User: The target is a barstar (barnase inhibitor) domain-containing protein from Bacteroidota.

Target sequence: MEEVVNIYTDGWIEKIAKLSLSDHLVCSGKRSDLQWFGTKLIQRLGNYPDSEISPIYGRLAIDFDDLCYQLCHATPWGFDIGRNFNAIRDVIRGESTPKNKFFIIYDAQCLYSNEFKSFEKLFEIFLEVAKEKEKTGNNLKVILLLEDKEEISVRKLLRRKEKYRIETIKVIQKG

Starting minibinder: MDDEIMMLFPSIIDLILQILDKNPKKRKFVRKLYRRAIYLKKKGDIEGMESFEEELYDYLAEN

The predicted pose of the binder on its target:
Amino acid sequence: MEEVVNIYTDGWIEKIAKLSLSDHLVCSGKRSDLQWFGTKLIQRLGNYPDSEISPIYGRLAIDFDDLCYQLCHATPWGFDIGRNFNAIRDVIRGESTPKNKFFIIYDAQCLYSNEFKSFEKLFEIFLEVAKEKEKTGNNLKVILLLEDKEEISVRKLLRRKEKYRIETIKVIQKG
Amino acid sequence: MDDEIMMLFPSIIDLILQILDKNPKKRKFVRKLYRRAIYLKKKGDIEGMESFEEELYDYLAEN
């Protein structure tokens, strides 16, 4: 079931913050619409109480080192974690506060490359940490921003690999 | 204060991605740009981010 969101006028930001905290969300649309939607998500969720926002830019993660570098921005000491999945898990888990952690992933299909066979492992870690946090009343939410041409294949892959609900919305800019 | 960073950072990243679109083989250069964007964001250097955004616009106009 696909829902259409107007990025300038609808109250979907608050719904995403409240209703989908435990679910993965796939947002599809034109690149420019997704860029605006991602900007609004970062701005609004960044001001939502007890929340942390971590963008991941798939097109800018040309290797595993770049992925680790982007993840490091979630820590005050940032740029010097080990290049392994245990370190990635620690960064994704982070501290017990803030209560709500949001990862906004642009162009997740770029994380598939042979260098990034880790796509499956990364999302397995997201699921693992989300389940851990649920036990203590905390939330981890992964929001995927994908161009229409990439959405179906990425969503099908994720649905095979995880047991969380995957909600899909279509993002448009009304003219 | 945090609103300005939340607006500037995505705008800067979009410009960097446009540079990558025009120059797909300049991966190391693009890497330096986004790492600079992350550095400025973490320091909360709003004036540096605004200056960097202008630099990126100028680069796109010339390249």

Model: The structures and binding changes discussed here all come from computer predictions, not measurements.

User: The first mutant changes the binder's lysine 22 to arginine and lysine 42 to glutamine. Lys22 has no steady contact, while Lys42 touches target His73 and hydrogen-bonds to the Thr75 backbone. What happens?

Model: The predicted effect is neutral, so the starting design remains the template, the best so far. Arg22 finds no lasting partner. Gln42 bonds to the backbone of target His73, perhaps replacing the lost hydrogen bond.

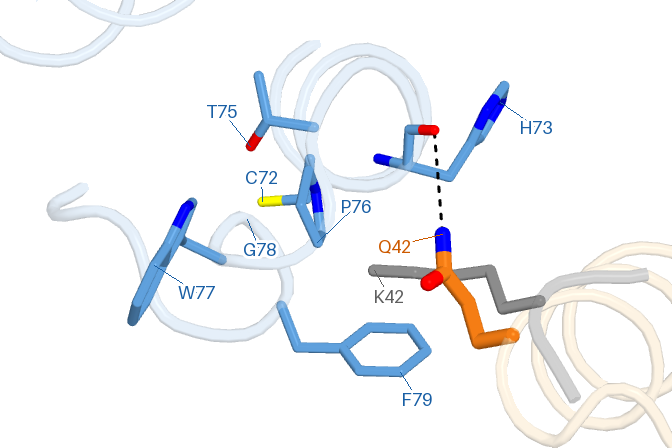
Lysine 42 to glutamine near target His73 and Thr75, with the old side chain gray, the new one orange and target residues blue. Throughout, dashed lines are the polar contacts of just the one model drawn; some don't hold up in repeat predictions, and the text doesn't count them.

User: What about arginine 31 to valine with lysine 42 to valine? Binder Arg31 forms salt bridges with target Asp63 and Asp66.

Model: The modelled interface holds level, and the template stays. Val42 only grazes target His73, while Val31 rests on target Leu60 and Ile62. That hydrophobic contact may offset the lost bridges.

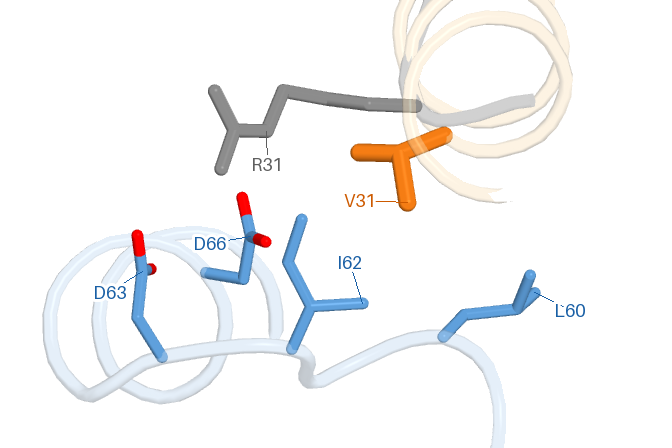
Arginine 31 to valine among target Leu60, Ile62, Asp63 and Asp66.

User: Next come methionine 6 to alanine, leucine 17 to aspartate and arginine 35 to leucine. On the target, Met6 touches Ile42 and Gln43, Leu17 touches Arg59 and Leu60, and Arg35 bridges Asp65 and Asp66 while leaning on Tyr69.

Model: The predicted effect is strongly negative, and the model cannot place the binder reliably. Lost hydrophobic bulk and lost salt bridges are both plausible causes, but there are no dependable contacts to inspect.

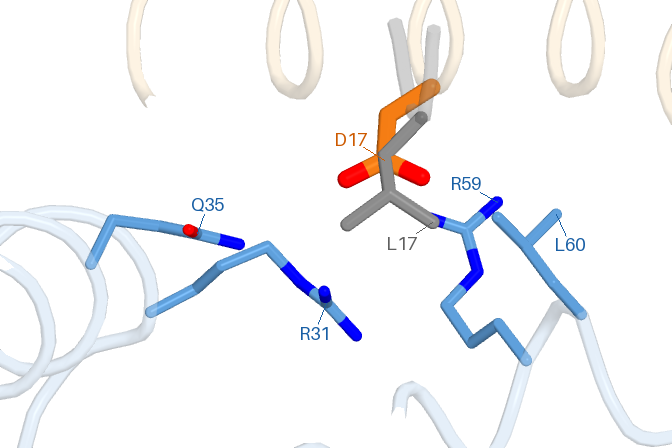
Leucine 17 to aspartate, with target Arg59 and Leu60.

User: And methionine 6 to asparagine, leucine 20 to lysine and lysine 42 to phenylalanine? Leu20 lies against target Arg59.

Model: The modelled interface deteriorates. Asn6 keeps target Ile42 but loses Gln43, and Lys20 and Phe42 only skim the target. Thinner packing, or a positive lysine beside target Arg59, could be responsible.

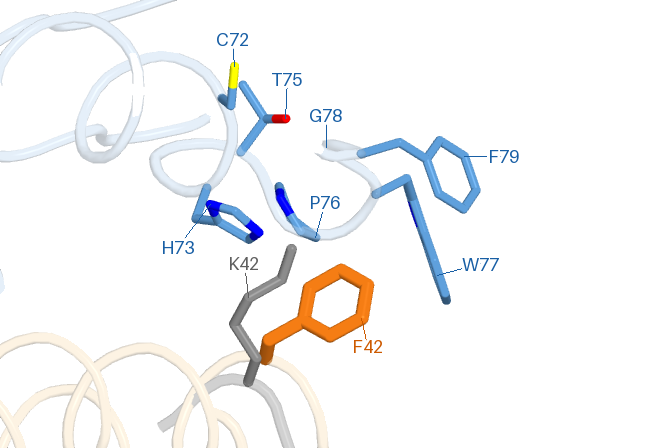
Lysine 42 to phenylalanine near target His73, Pro76, Trp77 and Gly78.

User: How about isoleucine 13 to alanine with glutamate 50 to lysine? Ile13 touches target Tyr57 and Leu60, and Glu50 has no steady partner.

Model: Little changes in the prediction, so neither swap is kept. Ala13 retains only target Tyr57, and Lys50 stays off the interface. New contacts from binder Met7, Phe9 and Tyr34 may compensate for the smaller side chain.

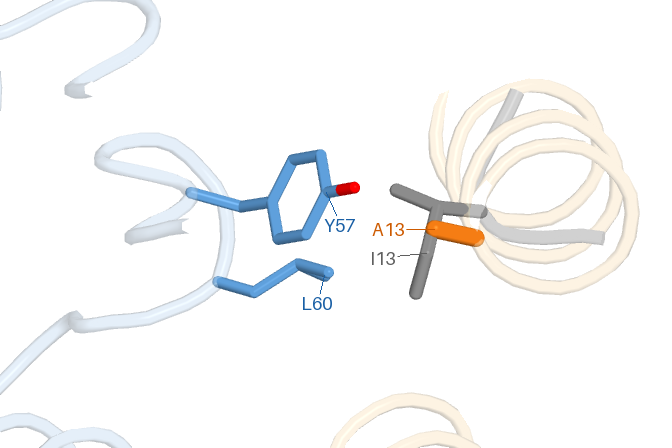
Isoleucine 13 to alanine beside target Tyr57 and Leu60.

User: Suppose we pair isoleucine 38 to leucine with lysine 42 to glutamine. Ile38 sits against target Tyr69 and His73.

Model: Again the predicted effect is neutral, leaving the template unchanged. Leu38 covers the same two rings, as might be expected of a similar hydrophobic residue, and Gln42 meets target Gly78.

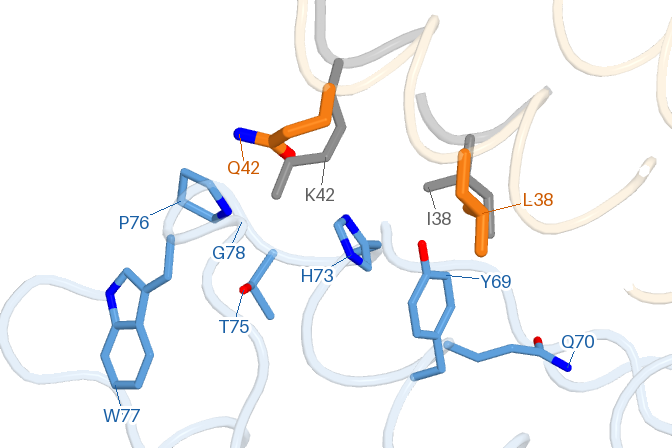
Lysine 42 to glutamine and isoleucine 38 to leucine, with target Tyr69, His73 and Gly78.

User: What of arginine 27 to lysine, tyrosine 34 to phenylalanine and tyrosine 39 to aspartate? Arg27 touches target Ile62, Tyr34 touches target Leu60, Tyr69 and Gln70, and Tyr39 has no steady contact.

Model: The modelled interface improves, and this mutant becomes the template. Lys27 keeps target Ile62, Asp39 has no lasting partner, and Phe34 adds target Tyr57. Binder Ile38 also reaches target Ala74, and Lys42 hydrogen-bonds to target His73. Dropping the hydroxyl at 34 may suit its largely hydrophobic surroundings, though the three swaps cannot be separated.

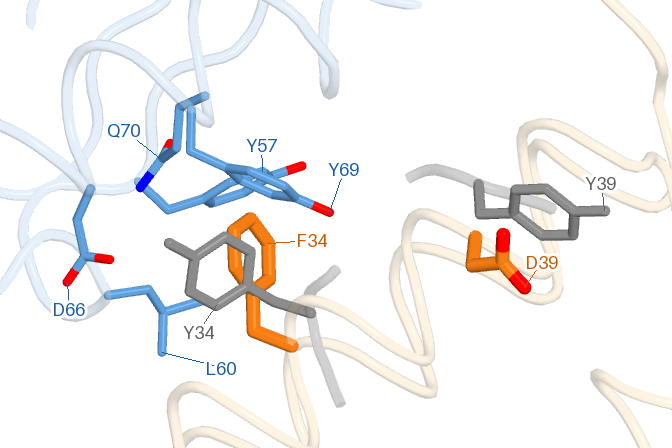
Tyrosine 34 to phenylalanine and tyrosine 39 to aspartate, with target Tyr57, Leu60, Tyr69 and Gln70.

User: Now take lysine 27 to leucine, arginine 35 to asparagine and lysine 42 to valine. These positions contact target Ile62, the Asp65 and Asp66 pair, and His73, respectively.

Model: Here the modelled interface deteriorates sharply. Leu27 still touches target Ile62, but Asn35 keeps only Tyr69 and Val42 loses contact. Binder Arg31 also releases target Asp63. Since Val42 was tolerated earlier, the missing salt bridges are the likelier cause.

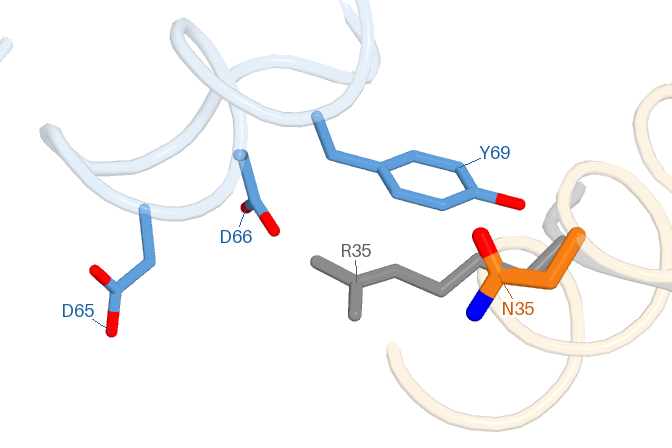
Arginine 35 to asparagine near target Asp65, Asp66 and Tyr69.

User: What happens with proline 10 to alanine and arginine 35 to methionine? Pro10 touches target Thr39, and Arg35 holds the two aspartates.

Model: The predicted effect is negative. Ala10 keeps target Thr39 and Met35 keeps target Tyr69, but both bridges vanish. This suggests that a long side chain at 35 is not enough without the charge.

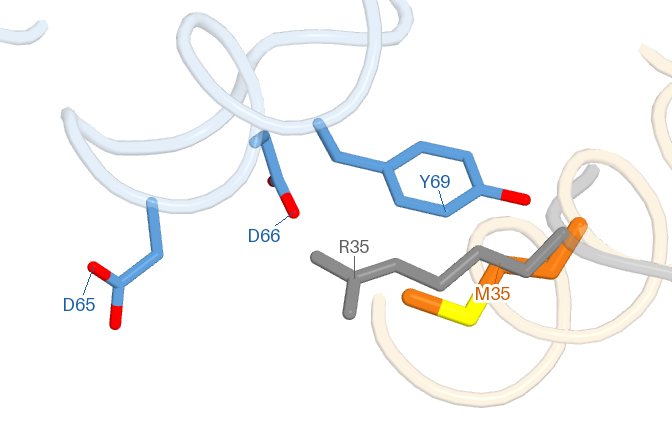
Arginine 35 to methionine beside target Asp65, Asp66 and Tyr69.

User: Consider arginine 31 to glutamate, phenylalanine 34 to isoleucine and lysine 42 to arginine. On the target, Arg31 engages Ile62, Asp63 and Asp66, Phe34 touches Tyr57, Leu60, Tyr69 and Gln70, and Lys42 bonds to His73.

Model: A large deterioration of the modelled interface follows. Glu31 brings negative charge close to target Asp63 and Asp66, Ile34 retains only Leu60, and Arg42 shifts to Gly78. Repulsion and reduced packing probably both contribute.

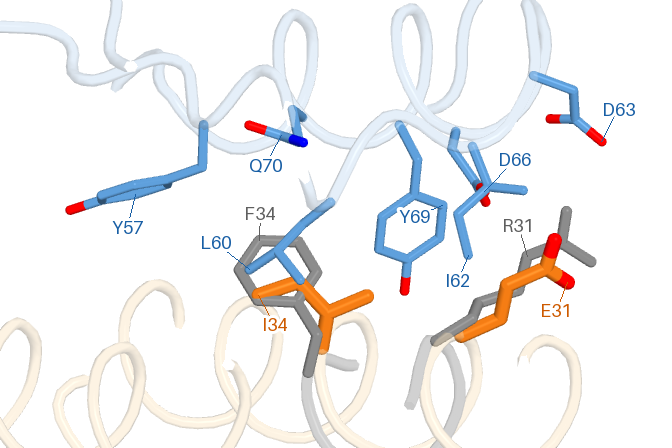
Arginine 31 to glutamate and phenylalanine 34 to isoleucine, with target Leu60, Asp63 and Asp66.

User: And proline 10 to valine with phenylalanine 34 to methionine? Pro10 is on target Thr39, and Phe34 is in the patch around target Leu60.

Model: The predicted effect is positive, making this the new template. Val10 touches target Ile42, and Met34 touches target Leu60 and Gln70. Binder Met6 and Met7 gain target Pro55 and Gln43, respectively. Removing proline may let the first helix settle better, although Met34 could also contribute despite having fewer partners.

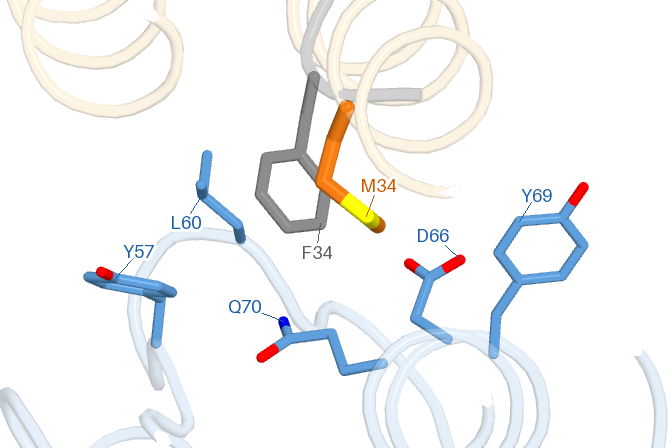
Phenylalanine 34 to methionine among target Tyr57, Leu60, Tyr69 and Gln70.

User: Next are aspartate 3 to methionine and leucine 20 to glutamine. Asp3 only brushes target Gly46 and Asn47, while Leu20 rests on target Arg59.

Model: The modelled interface improves, and both swaps join the template. Met3 lies against target Gln43 and Gly46. Gln20 still touches target Arg59 and now hydrogen-bonds to its side chain and backbone, which leucine's side chain cannot do. Binder Asp39 also meets target Tyr69. Either swap could supply the gain.

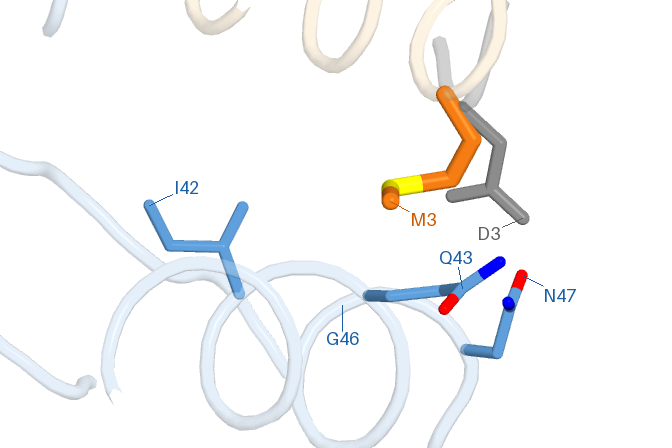
Aspartate 3 to methionine near target Gln43, Gly46 and Asn47.

User: What about isoleucine 38 to histidine and lysine 42 to phenylalanine? Ile38 now touches target Tyr69 and Gln70, and Lys42 touches target Gly78 and Phe79.

Model: The predicted effect is negligible, so the template stands. His38 adds target His73, and Phe42 moves to target His73 and Pro76. Binder Asp39 exchanges target Tyr69 for His73, while Lys41 loses its contact. Gains and losses seem to cancel.

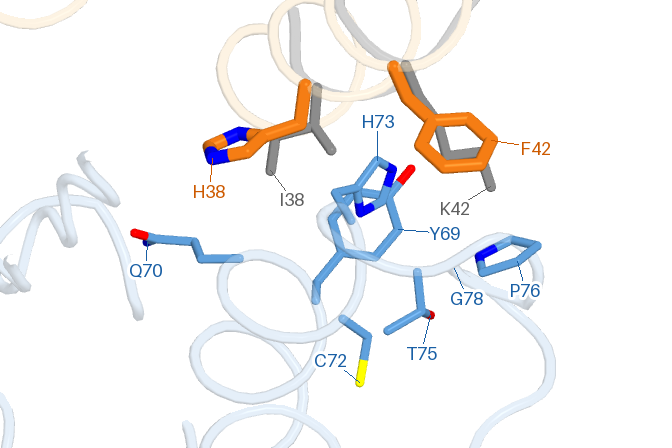
Lysine 42 to phenylalanine and isoleucine 38 to histidine, with target Tyr69, Gln70, His73 and Pro76.

User: How do lysine 27 to glutamate, arginine 31 to tyrosine and arginine 35 to glutamate fare? Lys27 grazes target Ile62, and the arginines bridge target Asp63, Asp65 and Asp66.

Model: The modelled interface deteriorates greatly. Glu27 still grazes target Ile62, Tyr31 touches Leu60 and Ile62, and Glu35 keeps Tyr69. The bridges to the aspartates are gone, and the added negative charge probably suits this acidic patch poorly.

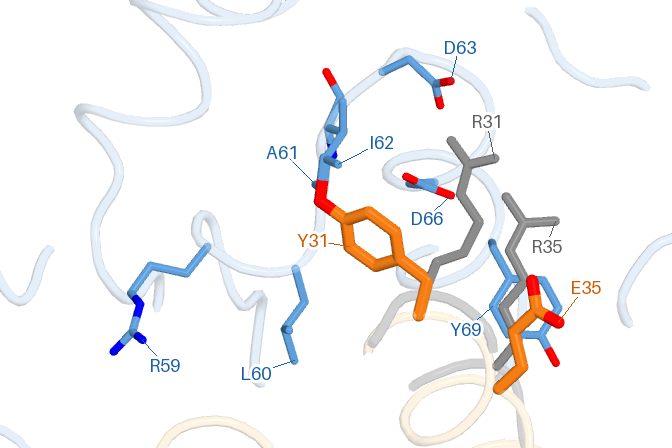
Arginine 31 to tyrosine and arginine 35 to glutamate, with target Ile62, Asp63, Asp66 and Tyr69.

User: What if those same bridging residues change as arginine 31 to threonine and arginine 35 to valine?

Model: For this pair the predicted effect is negative. Thr31 makes only glancing contacts, and Val35 keeps just target Tyr69. Losing the bridges appears costly even without added negative charge.

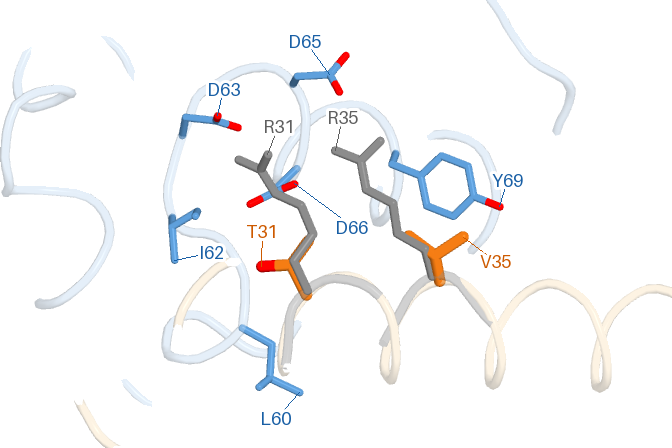
Arginine 31 to threonine and arginine 35 to valine, facing target Asp63, Asp65, Asp66 and Tyr69.

User: And valine 10 to glutamine with lysine 42 to glutamate? Val10 touches target Ile42, and Lys42 touches target Gly78 and Phe79.

Model: The modelled interface deteriorates. Gln10 keeps target Ile42 and adds hydrogen bonds to Tyr57 and Tyr106, while Glu42 only brushes target His73. The contacts do not clearly explain the result, though burying a polar amide may cost more than its bonds return.

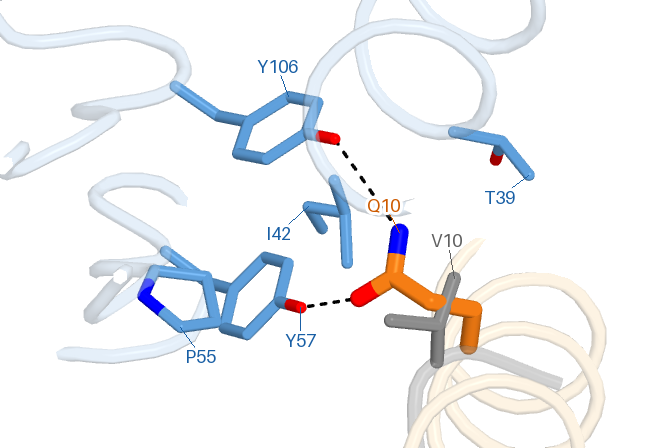
Valine 10 to glutamine among target Ile42, Tyr57 and Tyr106.

User: Take isoleucine 16 to methionine with arginine 31 to phenylalanine. Ile16 rests on target Leu60, and Arg31 engages target Ile62, Asp63 and Asp66.

Model: The predicted effect is negative. Met16 hardly reaches target Leu60, and Phe31 touches Ile62 and Asp66 without salt bridges. Binder Arg35 also loses its bridge to target Asp65. Because Val31 was tolerated earlier, these accompanying losses may matter as much as the missing arginine.

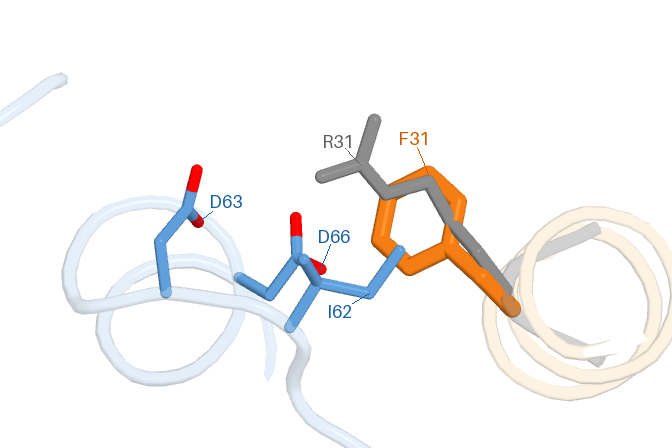
Arginine 31 to phenylalanine beside target Ile62, Asp63 and Asp66.

User: Which design is best overall, and what does this target want?

Model: The best is the template carrying Met3, Val10, Gln20, Lys27, Met34 and Asp39. Its interface is confidently modelled, and its predicted binding is far better than that of the start.

Final sequence: MDMEIMMLFVSIIDLILQIQDKNPKKKKFVRKLMRRAIDLKKKGDIEGMESFEEELYDYLAEN

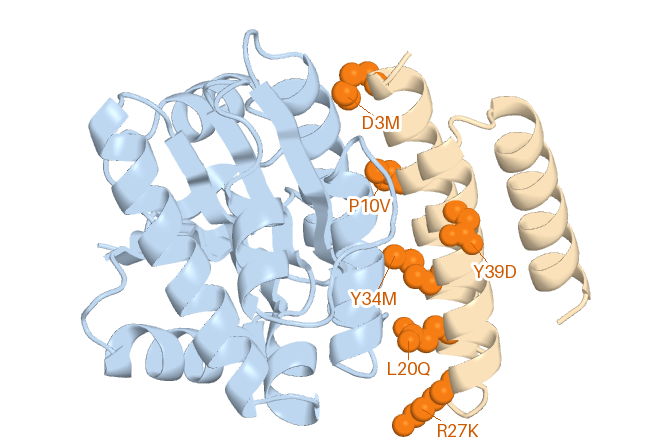
The final complex, with the target pale blue, the binder pale orange and side chains that differ from the start as orange spheres.

The predictions favor arginines at binder positions 31 and 35, facing target Asp63, Asp65 and Asp66. Every mutant lacking Arg35 fares worse, though always alongside other swaps, whereas position 31 can accept valine.

They also favor hydrophobic side chains along the first helix: Met3, Met6, Met7 and Val10 against the target surface around Ile42 and Gln43, and Ile13, Ile16 and Leu17 around target Leu60. Binder Met34 joins that second patch. Target Arg59 suits hydrogen bonds from Gln20 and a salt bridge from Asp21, which also pairs with the target's own Arg31. Binder positions 38 and 42 are more permissive.

The predictions argue against acidic residues at binder positions 31 and 35 and, less certainly, against polar replacements at 6, 10 and 17 or lysine at 20.